# Supplementary Note: Antibody Mutants Against the SRP19 Protein of Halobacterium salinarum

A tyrosine late in the target chain is the most distinctive feature of this site: its ring offers a surface to pack against, its hydroxyl a hydrogen-bonding group, and several heavy-chain residues of the starting antibody gather on it. The target is the signal recognition particle 19 kDa protein from Halobacterium salinarum, and the binder is an antibody Fv. All structures and binding effects here are computed, not measured, and would need experimental confirmation.

Target sequence: MVENVIWPAYFDAALSRRDGRRVPMELAVEEPSIDEIATAVQQVGYDAVVERDVAYPRRHWDAAGRVLVKDADDAKNTLVQAVAAYVGALRD

Starting binder, heavy and light chains: VH: QVQLQQSGAEVMKPGASVKISCKGTGYNSTRIIIEWVKQRPGHGLERIGEILFGIDFKNYNEKFRGKATFTADKSSKTAYMQLSSLTSEDSAVYYCARLMTRPSPSPYWGQGTSVTVSS VL: DVLMTQTPLSLPVSLGDQASISCRSSQSLLDFNGEDVLEWYLQKPGQSPKLLIYKAKNRASGVPDRFSGSGSGTDFTLKISRVEAEDLGVYYCFQRAKNPYTFGGGTKLEIK

Here is the predicted structure of the unmutated complex.
Amino acid sequence: MVENVIWPAYFDAALSRRDGRRVPMELAVEEPSIDEIATAVQQVGYDAVVERDVAYPRRHWDAAGRVLVKDADDAKNTLVQAVAAYVGALRD
Amino acid sequence: QVQLQQSGAEVMKPGASVKISCKGTGYNSTRIIIEWVKQRPGHGLERIGEILFGIDFKNYNEKFRGKATFTADKSSKTAYMQLSSLTSEDSAVYYCARLMTRPSPSPYWGQGTSVTVSS
Amino acid sequence: DVLMTQTPLSLPVSLGDQASISCRSSQSLLDFNGEDVLEWYLQKPGQSPKLLIYKAKNRASGVPDRFSGSGSGTDFTLKISRVEAEDLGVYYCFQRAKNPYTFGGGTKLEIK
């Protein structure tokens, strides 16, 4: 029943970890989009639900959306890093 | 020129393990995904899974969980797949491939490694 | 897992004929960017598979324009307008929309 929430800020190369980035810079990307993150969640192997008009609490002025990851068995940190890797592969 | 060079054919006994290598050349990126595909004689292509070199993440088709184990050596750009507890069902050609490239796919397939399991 | 069903399993043709191969998926292959993540491969005897079509409709580099892909969502078609001898082999559809990625069962294009 627990759903993992993935925010675009987690992957944003323009943000510090204090500002919400959760991956190291080598896994971060410029201007991560909600749609590419949701696509990457499917590449990891999970169903995704996109909520488009939700703002990351630390960036309340920017409603960039979020992705809900359904029935994830991976630990959140593992999931976030895997998503980042697939985003990178999709962009290359 | 990008190439994936696989190890040579193997003849194995039931119950043994085999390790197939897939060495990449002709590119410098360390952010790569190597995919593994099985093809039994007279059968279609069957996806085993993939390994992401950039992080310690391996994504297996559930059918092959416990059968296949992926490892990688980033410095030599070599991916490995070990098949355990071999049976006749494991007799096949195994391909490694680099299929996920951008902005359009630029796929590279290894030449295939034949594994024959016989008593 | 996404099930990929190809029809026909075998497609006998004469050279110069049009050929049409169908692929159906058990769920939509549209990604969140609105792209159908469906590929077509040709495997000639004794060779590794070669990419023909990506994102359902785009020809890969070096692929002749007699090959065309169409369809969206769950129903896809590969057409060959005039079959040549070099086109013979086994065709596979392949989805990359959701891991585990899956192949169709294959369609053998062969001479009547």

Numbering runs sequentially along each chain. The tyrosine is target Tyr86, on a helix with Gln81, Ala82, Ala85 and Ala89. In the starting model, heavy-chain Ile33 and Leu52 pack on it and heavy-chain Glu50 hydrogen-bonds to it. The light chain covers a neighboring region, where its Phe32 sits among target Asp35, Ala38, Gln42, Ala48 and Val50, and its Lys98 forms a salt bridge with target Asp47. Each mutant below is compared with the template, meaning the best design so far.

## 1. Light-chain tyrosine 101 to phenylalanine

Binding of the mutant with light-chain tyrosine 101 to phenylalanine is predicted to be better than that of the template. This CDR-L3 residue lies against target Gln43. Tyrosine both packs on Gln43 and hydrogen-bonds to it; phenylalanine keeps only the packing. Nearby, heavy-chain Leu52 gains contact with target Ala82, while heavy-chain Met100 loses Gln43 and Tyr86. A plausible reading is that the aromatic ring matters more here than the hydroxyl. Phe101 enters the template.

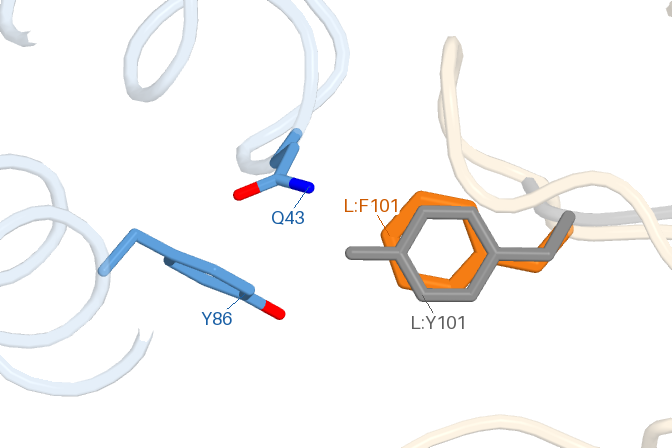
Light-chain tyrosine 101 to phenylalanine near target Gln43 and Tyr86, with the old side chain gray, the new one orange and target residues blue. The close-ups each come from a single predicted structure, whose polar contacts are dashed; some don't hold up in repeat predictions, and the text doesn't count them.

## 2. Heavy-chain arginine 31 to lysine and arginine 102 to glycine

Bottom line on heavy-chain arginine 31 to lysine with heavy-chain arginine 102 to glycine: improved binding, by prediction. In CDR-H1, lysine 31 packs on target Leu27 just as arginine does. In CDR-H3, Arg102 packs on target Asp92 and pairs with it backbone to backbone; Gly102 gives up the side chain but bonds through its backbone to both Ala89 and Asp92. Heavy-chain Arg98 now forms a salt bridge with Asp92, which may make up for the lost arginine. The two mutations are not separated, so neither can claim the gain. Both join the template.

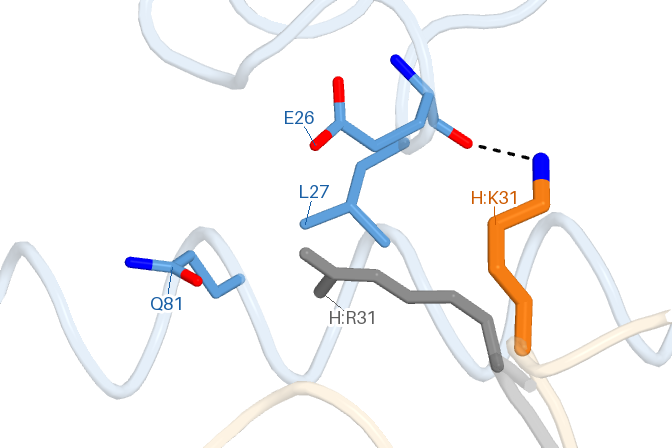
Heavy-chain arginine 31 to lysine, shown with target Glu26, Leu27 and Gln81.

## 3. Heavy-chain threonine 101 to serine and light-chain asparagine 33 to glutamate

Once heavy-chain threonine 101 to serine and light-chain asparagine 33 to glutamate are considered together, binding to the target is expected to stay level with the template. In CDR-H3, Ser101 keeps the side-chain hydrogen bond to the backbone of target Ala89 but loses the backbone-to-backbone one. In CDR-L1, Glu33 still packs on target Asp35 and adds Glu36. Those are two acidic neighbors for an acidic side chain, so charge repulsion may offset the added contact. The template is unchanged.

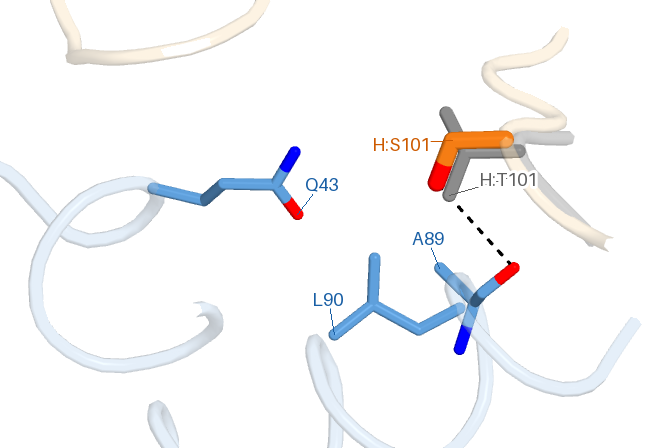
Heavy-chain threonine 101 to serine, shown with target Gln43, Ala89 and Leu90.

## 4. Light-chain alanine 97 to glutamine and asparagine 99 to histidine

Engagement of the target by the mutant carrying light-chain alanine 97 to glutamine and light-chain asparagine 99 to histidine wanes in the prediction. Both positions are in CDR-L3. Residue 97 makes only marginal contact either way. Asn99 bonds backbone to backbone with target Gln42, and its side chain hydrogen-bonds to the backbone of Gln43. His99 keeps the second bond and packs on Gln43 and Gly45, but loses the first. The larger ring may disturb the loop's backbone pairing, though the mutations are not tested apart. The template stands.

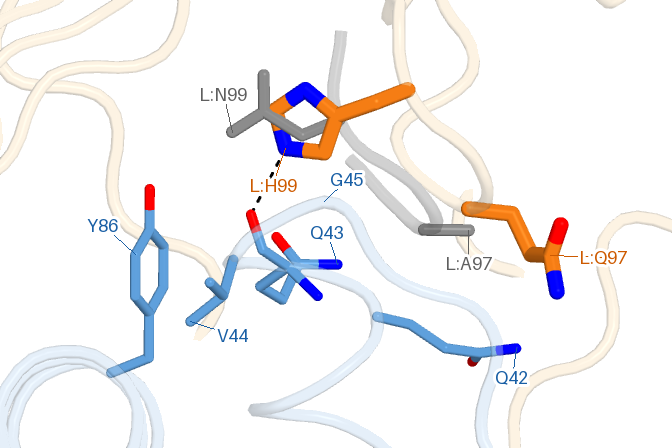
Light-chain alanine 97 to glutamine and asparagine 99 to histidine near target Gln42, Gln43, Val44, Gly45 and Tyr86.

## 5. Heavy-chain threonine 101 to serine

Binding of the mutant with heavy-chain threonine 101 to serine alone is predicted to be on par with that of the template. Thr101 makes two hydrogen bonds to target Ala89, one through its backbone and one from its side chain to the Ala89 backbone. In this model Ser101 makes neither, keeping only slight contact with Gln43, Ala89 and Leu90. The contacts alone would suggest a loss, so they do not explain the level result. Threonine stays in the template.

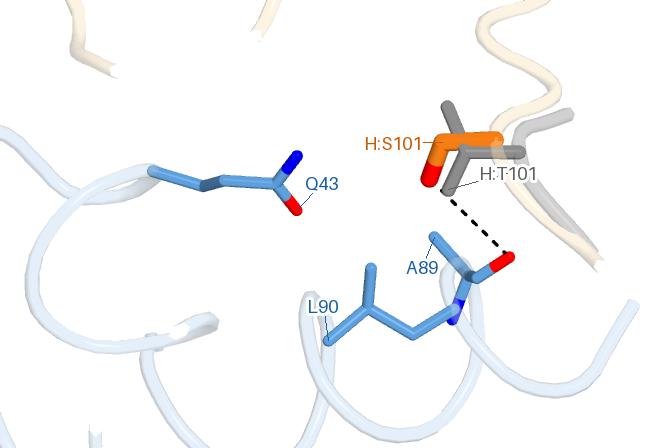
Heavy-chain threonine 101 to serine as a single mutation, shown with target Gln43, Ala89 and Leu90.

## 6. Heavy-chain lysine 31 to alanine and isoleucine 55 to glutamine

Bottom line on heavy-chain lysine 31 to alanine with heavy-chain isoleucine 55 to glutamine: poorer binding, by prediction. Ala31 swaps packing on target Leu27 for packing on Ala85. In CDR-H2, Ile55 packs on Gln81 and Ala82, whereas Gln55 keeps only Gln81. The whole pose shifts, and heavy-chain Asn59 loses its hydrogen bond to the backbone of target Val44. A polar side chain at 55 probably suits the nonpolar Ala82 less well, but the pair leaves the blame shared. Neither mutation is kept.

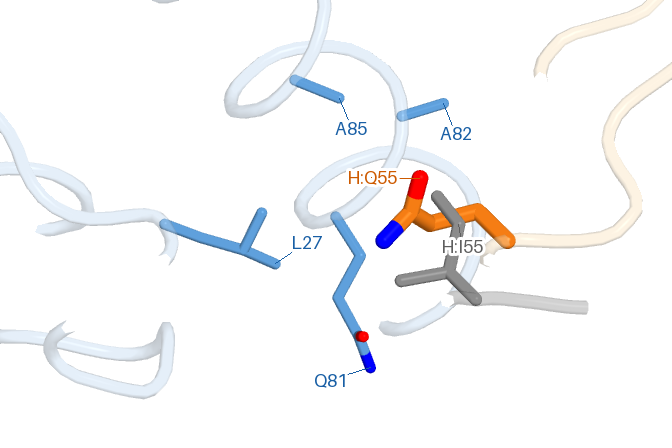
Heavy-chain isoleucine 55 to glutamine, shown with target Leu27, Gln81, Ala82 and Ala85.

## 7. Light-chain phenylalanine 32 to valine

Once light-chain phenylalanine 32 to valine is considered, binding to the target is expected to decrease sharply relative to the template. This CDR-L1 phenylalanine packs on target Asp35, Ala38, Gln42, Ala48 and Val50, and its backbone hydrogen-bonds to Thr39. Valine retains only Ala38 and Gln42, and the backbone bond disappears. Valine is nonpolar too, so the likely shortfall is size: it is too small to reach what the ring reaches. Phenylalanine remains in the template.

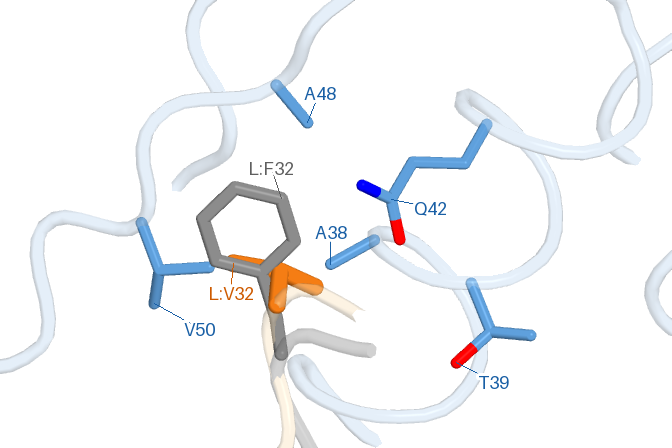
Light-chain phenylalanine 32 to valine, shown with target Ala38, Thr39, Gln42, Ala48 and Val50.

## 8. Heavy-chain isoleucine 55 to valine and light-chain asparagine 33 to leucine

Engagement of the target by the mutant with heavy-chain isoleucine 55 to valine and light-chain asparagine 33 to leucine intensifies in the prediction. Val55 packs on target Leu27 and Gln81, where Ile55 packs on Gln81 and Ala82. Leu33 extends the asparagine's contact with Asp35 to Glu36 and Thr39. Heavy-chain Thr101 loses its backbone-to-backbone bond with Ala89, evidently without a decisive cost. The wider nonpolar contact of Leu33 may help, but the gain belongs to the pair. Both mutations enter the template.

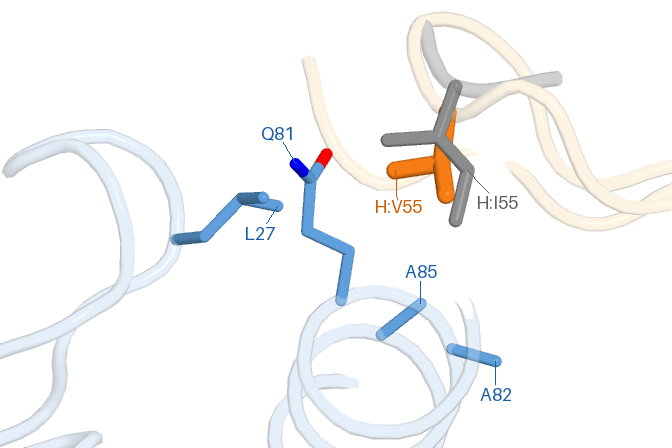
Heavy-chain isoleucine 55 to valine, shown with target Leu27, Gln81, Ala82 and Ala85.

## 9. Heavy-chain isoleucine 33 to phenylalanine and light-chain phenylalanine 32 to glutamine

Binding of the mutant with heavy-chain isoleucine 33 to phenylalanine and light-chain phenylalanine 32 to glutamine is predicted to be worse than that of the template. In CDR-H1, Phe33 packs on target Val44 and Ala85 as well as the Tyr86 that Ile33 already touches. On the light chain, Gln32 hydrogen-bonds to the backbones of Ala48 and Val50 but forfeits the ring's packing and the backbone bond to Thr39. The new polar bonds probably do not repay that loss. The template is unchanged.

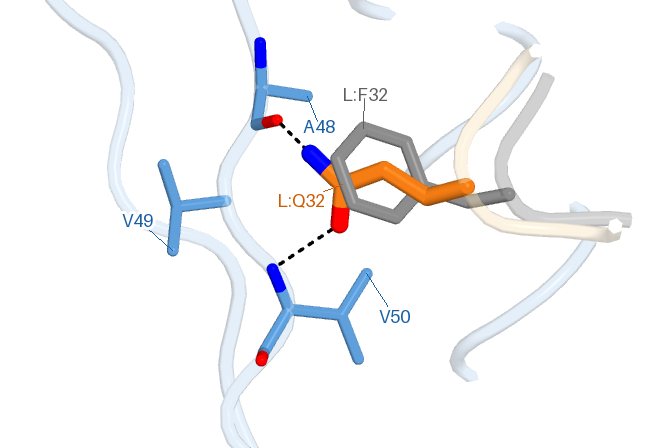
Light-chain phenylalanine 32 to glutamine, shown with target Ala48, Val49 and Val50.

## 10. Heavy-chain threonine 101 to serine and light-chain phenylalanine 32 to glycine

Bottom line on heavy-chain threonine 101 to serine with light-chain phenylalanine 32 to glycine: poorer binding, by prediction. Thr101 hydrogen-bonds through its side chain to the backbones of target Ala89 and Leu90; Ser101 only packs on Leu90. Gly32 keeps the backbone bond to Thr39, and light-chain Leu33 adds another, yet all the ring's packing is gone. Since the serine alone is level in an earlier template, the missing ring is the likelier cause. Neither mutation is kept.

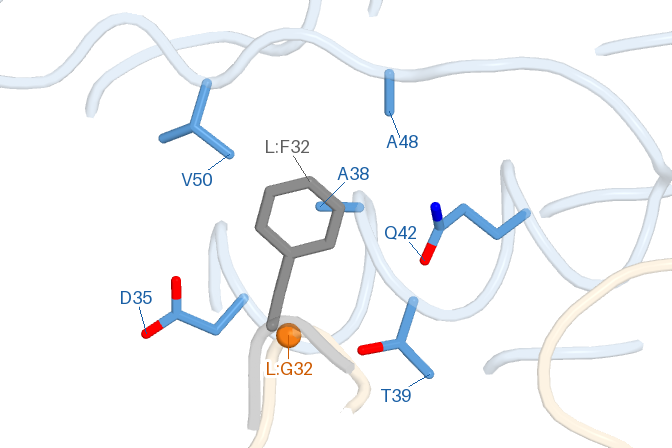
Light-chain phenylalanine 32 to glycine, shown with target Asp35, Ala38, Thr39, Gln42, Ala48 and Val50.

## 11. Heavy-chain proline 103 to alanine and light-chain aspartate 31 to serine

Once heavy-chain proline 103 to alanine and light-chain aspartate 31 to serine are considered, binding to the target is expected to stay level with the template. Pro103, in CDR-H3, grazes target Leu90, Arg91 and Asp92; Ala103 grazes Leu90 alone. In CDR-L1, Asp31 packs on Thr39, and Ser31 makes only slight contact there. Both side chains sit at the margin of the interface, which may be why so little changes. The template keeps proline and aspartate.

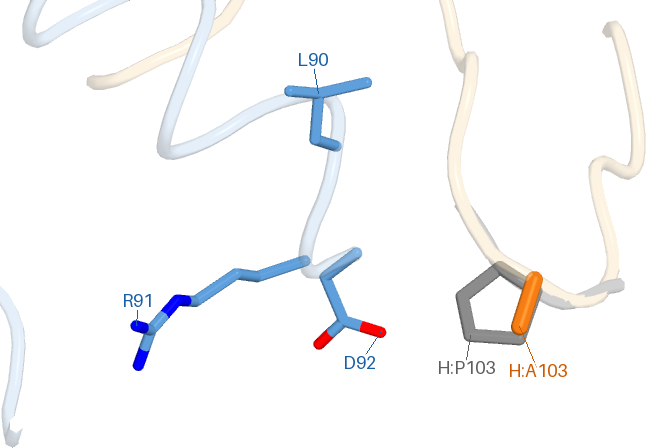
Heavy-chain proline 103 to alanine, shown with target Leu90, Arg91 and Asp92.

## 12. Heavy-chain lysine 31 to valine and threonine 101 to serine

Engagement of the target by the mutant with heavy-chain lysine 31 to valine and heavy-chain threonine 101 to serine persists unchanged in the prediction. Lys31 now has only light contact with target Glu26, Leu27, Ala28 and Gly88, while Val31 packs on Leu27 and Ala85. Ser101 keeps the side-chain bond to the Ala89 backbone but not the one to Leu90. Valine's nonpolar contact may balance the loss of lysine's charge near Glu26. The template is unchanged.

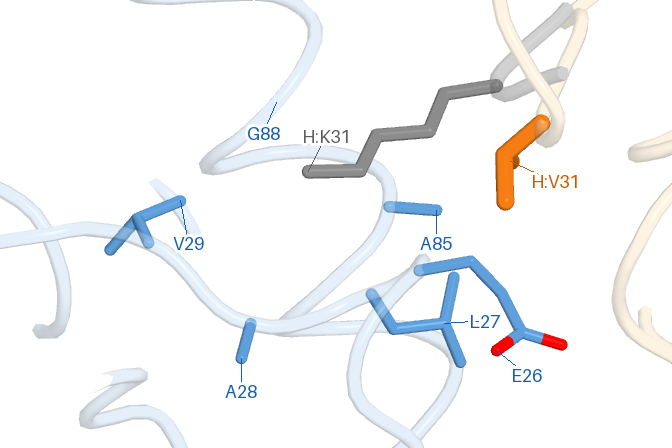
Heavy-chain lysine 31 to valine, shown with target Glu26, Leu27, Ala28, Val29, Ala85 and Gly88.

## 13. Heavy-chain lysine 31 to serine and leucine 52 to glycine

Binding of the mutant with heavy-chain lysine 31 to serine and heavy-chain leucine 52 to glycine is predicted to be worse than that of the template. Ser31 touches target Leu27, Ala85 and Asp92 only lightly. In CDR-H2, Leu52 packs on Ala82, Ala85 and Tyr86, whereas Gly52 has no lasting contact with the target. Losing that nonpolar side chain is the likelier cause, though the mutations are not separated. Leucine and lysine stay.

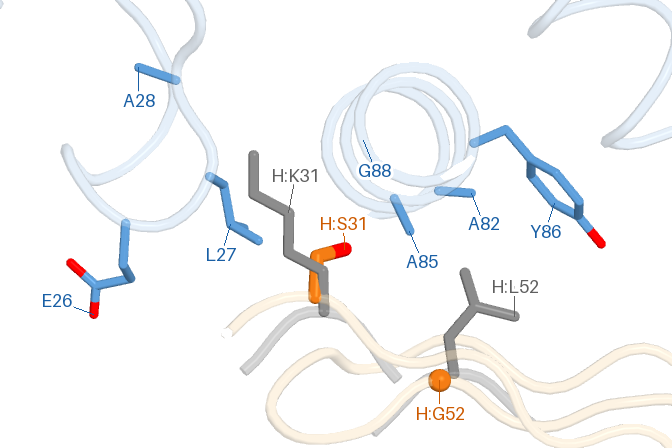
Heavy-chain lysine 31 to serine and leucine 52 to glycine near target Glu26, Leu27, Ala28, Ala82, Ala85, Tyr86 and Gly88.

## 14. Heavy-chain glycine 102 to glutamate and light-chain leucine 33 to threonine

Bottom line on heavy-chain glycine 102 to glutamate with light-chain leucine 33 to threonine: much poorer binding, by prediction. Gly102 bonds backbone to backbone with target Ala89; Glu102 loses this and only brushes Leu90. Leu33 packs on Asp35, Glu36 and Thr39, while Thr33 has slight contact with Asp35 alone. The shorter, more polar threonine probably fills less of the space, but the share owed to each mutation is unknown. The template stands.

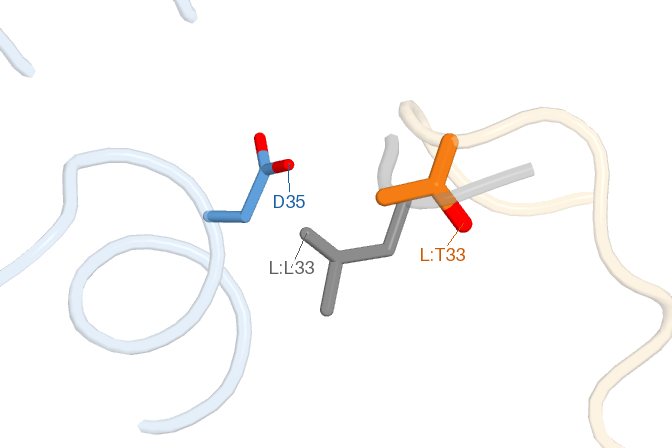
Light-chain leucine 33 to threonine, shown with target Asp35.

## 15. Heavy-chain asparagine 59 to tyrosine and light-chain leucine 33 to lysine

Once heavy-chain asparagine 59 to tyrosine and light-chain leucine 33 to lysine are considered, binding to the target is expected to decrease relative to the template. In CDR-H2, the Asn59 side chain hydrogen-bonds to the backbone of target Val44; Tyr59 merely skims Val44 and Gly45. Lys33 packs on Asp35 but loses Glu36 and Thr39. Lysine's charge might be expected to suit these acids, yet no salt bridge forms in the model. The cause remains shared, and the template is retained.

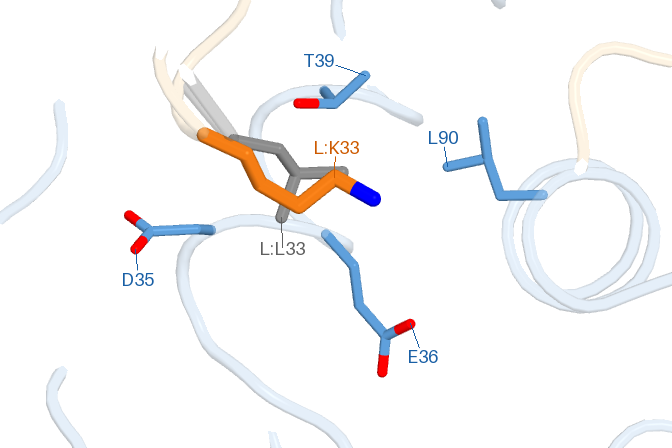
Light-chain leucine 33 to lysine, shown with target Asp35, Glu36, Thr39 and Leu90.

## The resulting design

The overall best is the mutant from section 8, predicted to bind far better than the starting antibody. It carries heavy-chain Lys31, Val55 and Gly102 and light-chain Leu33 and Phe101.

Final binder, heavy and light chains: VH: QVQLQQSGAEVMKPGASVKISCKGTGYNSTKIIIEWVKQRPGHGLERIGEILFGVDFKNYNEKFRGKATFTADKSSKTAYMQLSSLTSEDSAVYYCARLMTGPSPSPYWGQGTSVTVSS VL: DVLMTQTPLSLPVSLGDQASISCRSSQSLLDFLGEDVLEWYLQKPGQSPKLLIYKAKNRASGVPDRFSGSGSGTDFTLKISRVEAEDLGVYYCFQRAKNPFTFGGGTKLEIK

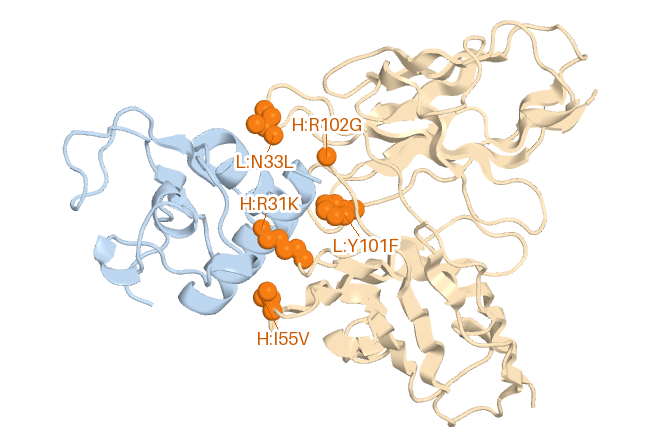
The whole final complex, with the target pale blue, the binder pale orange and the side chains that differ from the start as orange spheres.

## What this target wants from a binder

The predictions most clearly favor a large aromatic side chain at light-chain 32, set among target Ala38, Gln42, Ala48 and Val50: valine alone is far worse, and glutamine and glycine fail in pairs. Light-chain 101 favors a ring without a hydroxyl against Gln43. Light-chain 33 appears to favor leucine over threonine or lysine, though always in paired tests.

On the heavy chain, a nonpolar residue at 52 seems to serve the Ala82, Ala85 and Tyr86 surface, and a compact nonpolar one at 55 seems preferable to glutamine. Asn59 and light-chain Asn99 are best left alone, since their replacements lose backbone hydrogen bonds in weaker mutants. Glycine at heavy-chain 102 looks preferable to glutamate, again with doubt. Heavy-chain 31 tolerates valine, and 101 accepts serine. Lys98 on the light chain and Arg98 on the heavy chain, untested here, match the charges of target Asp47 and Asp92 and are sensible to keep.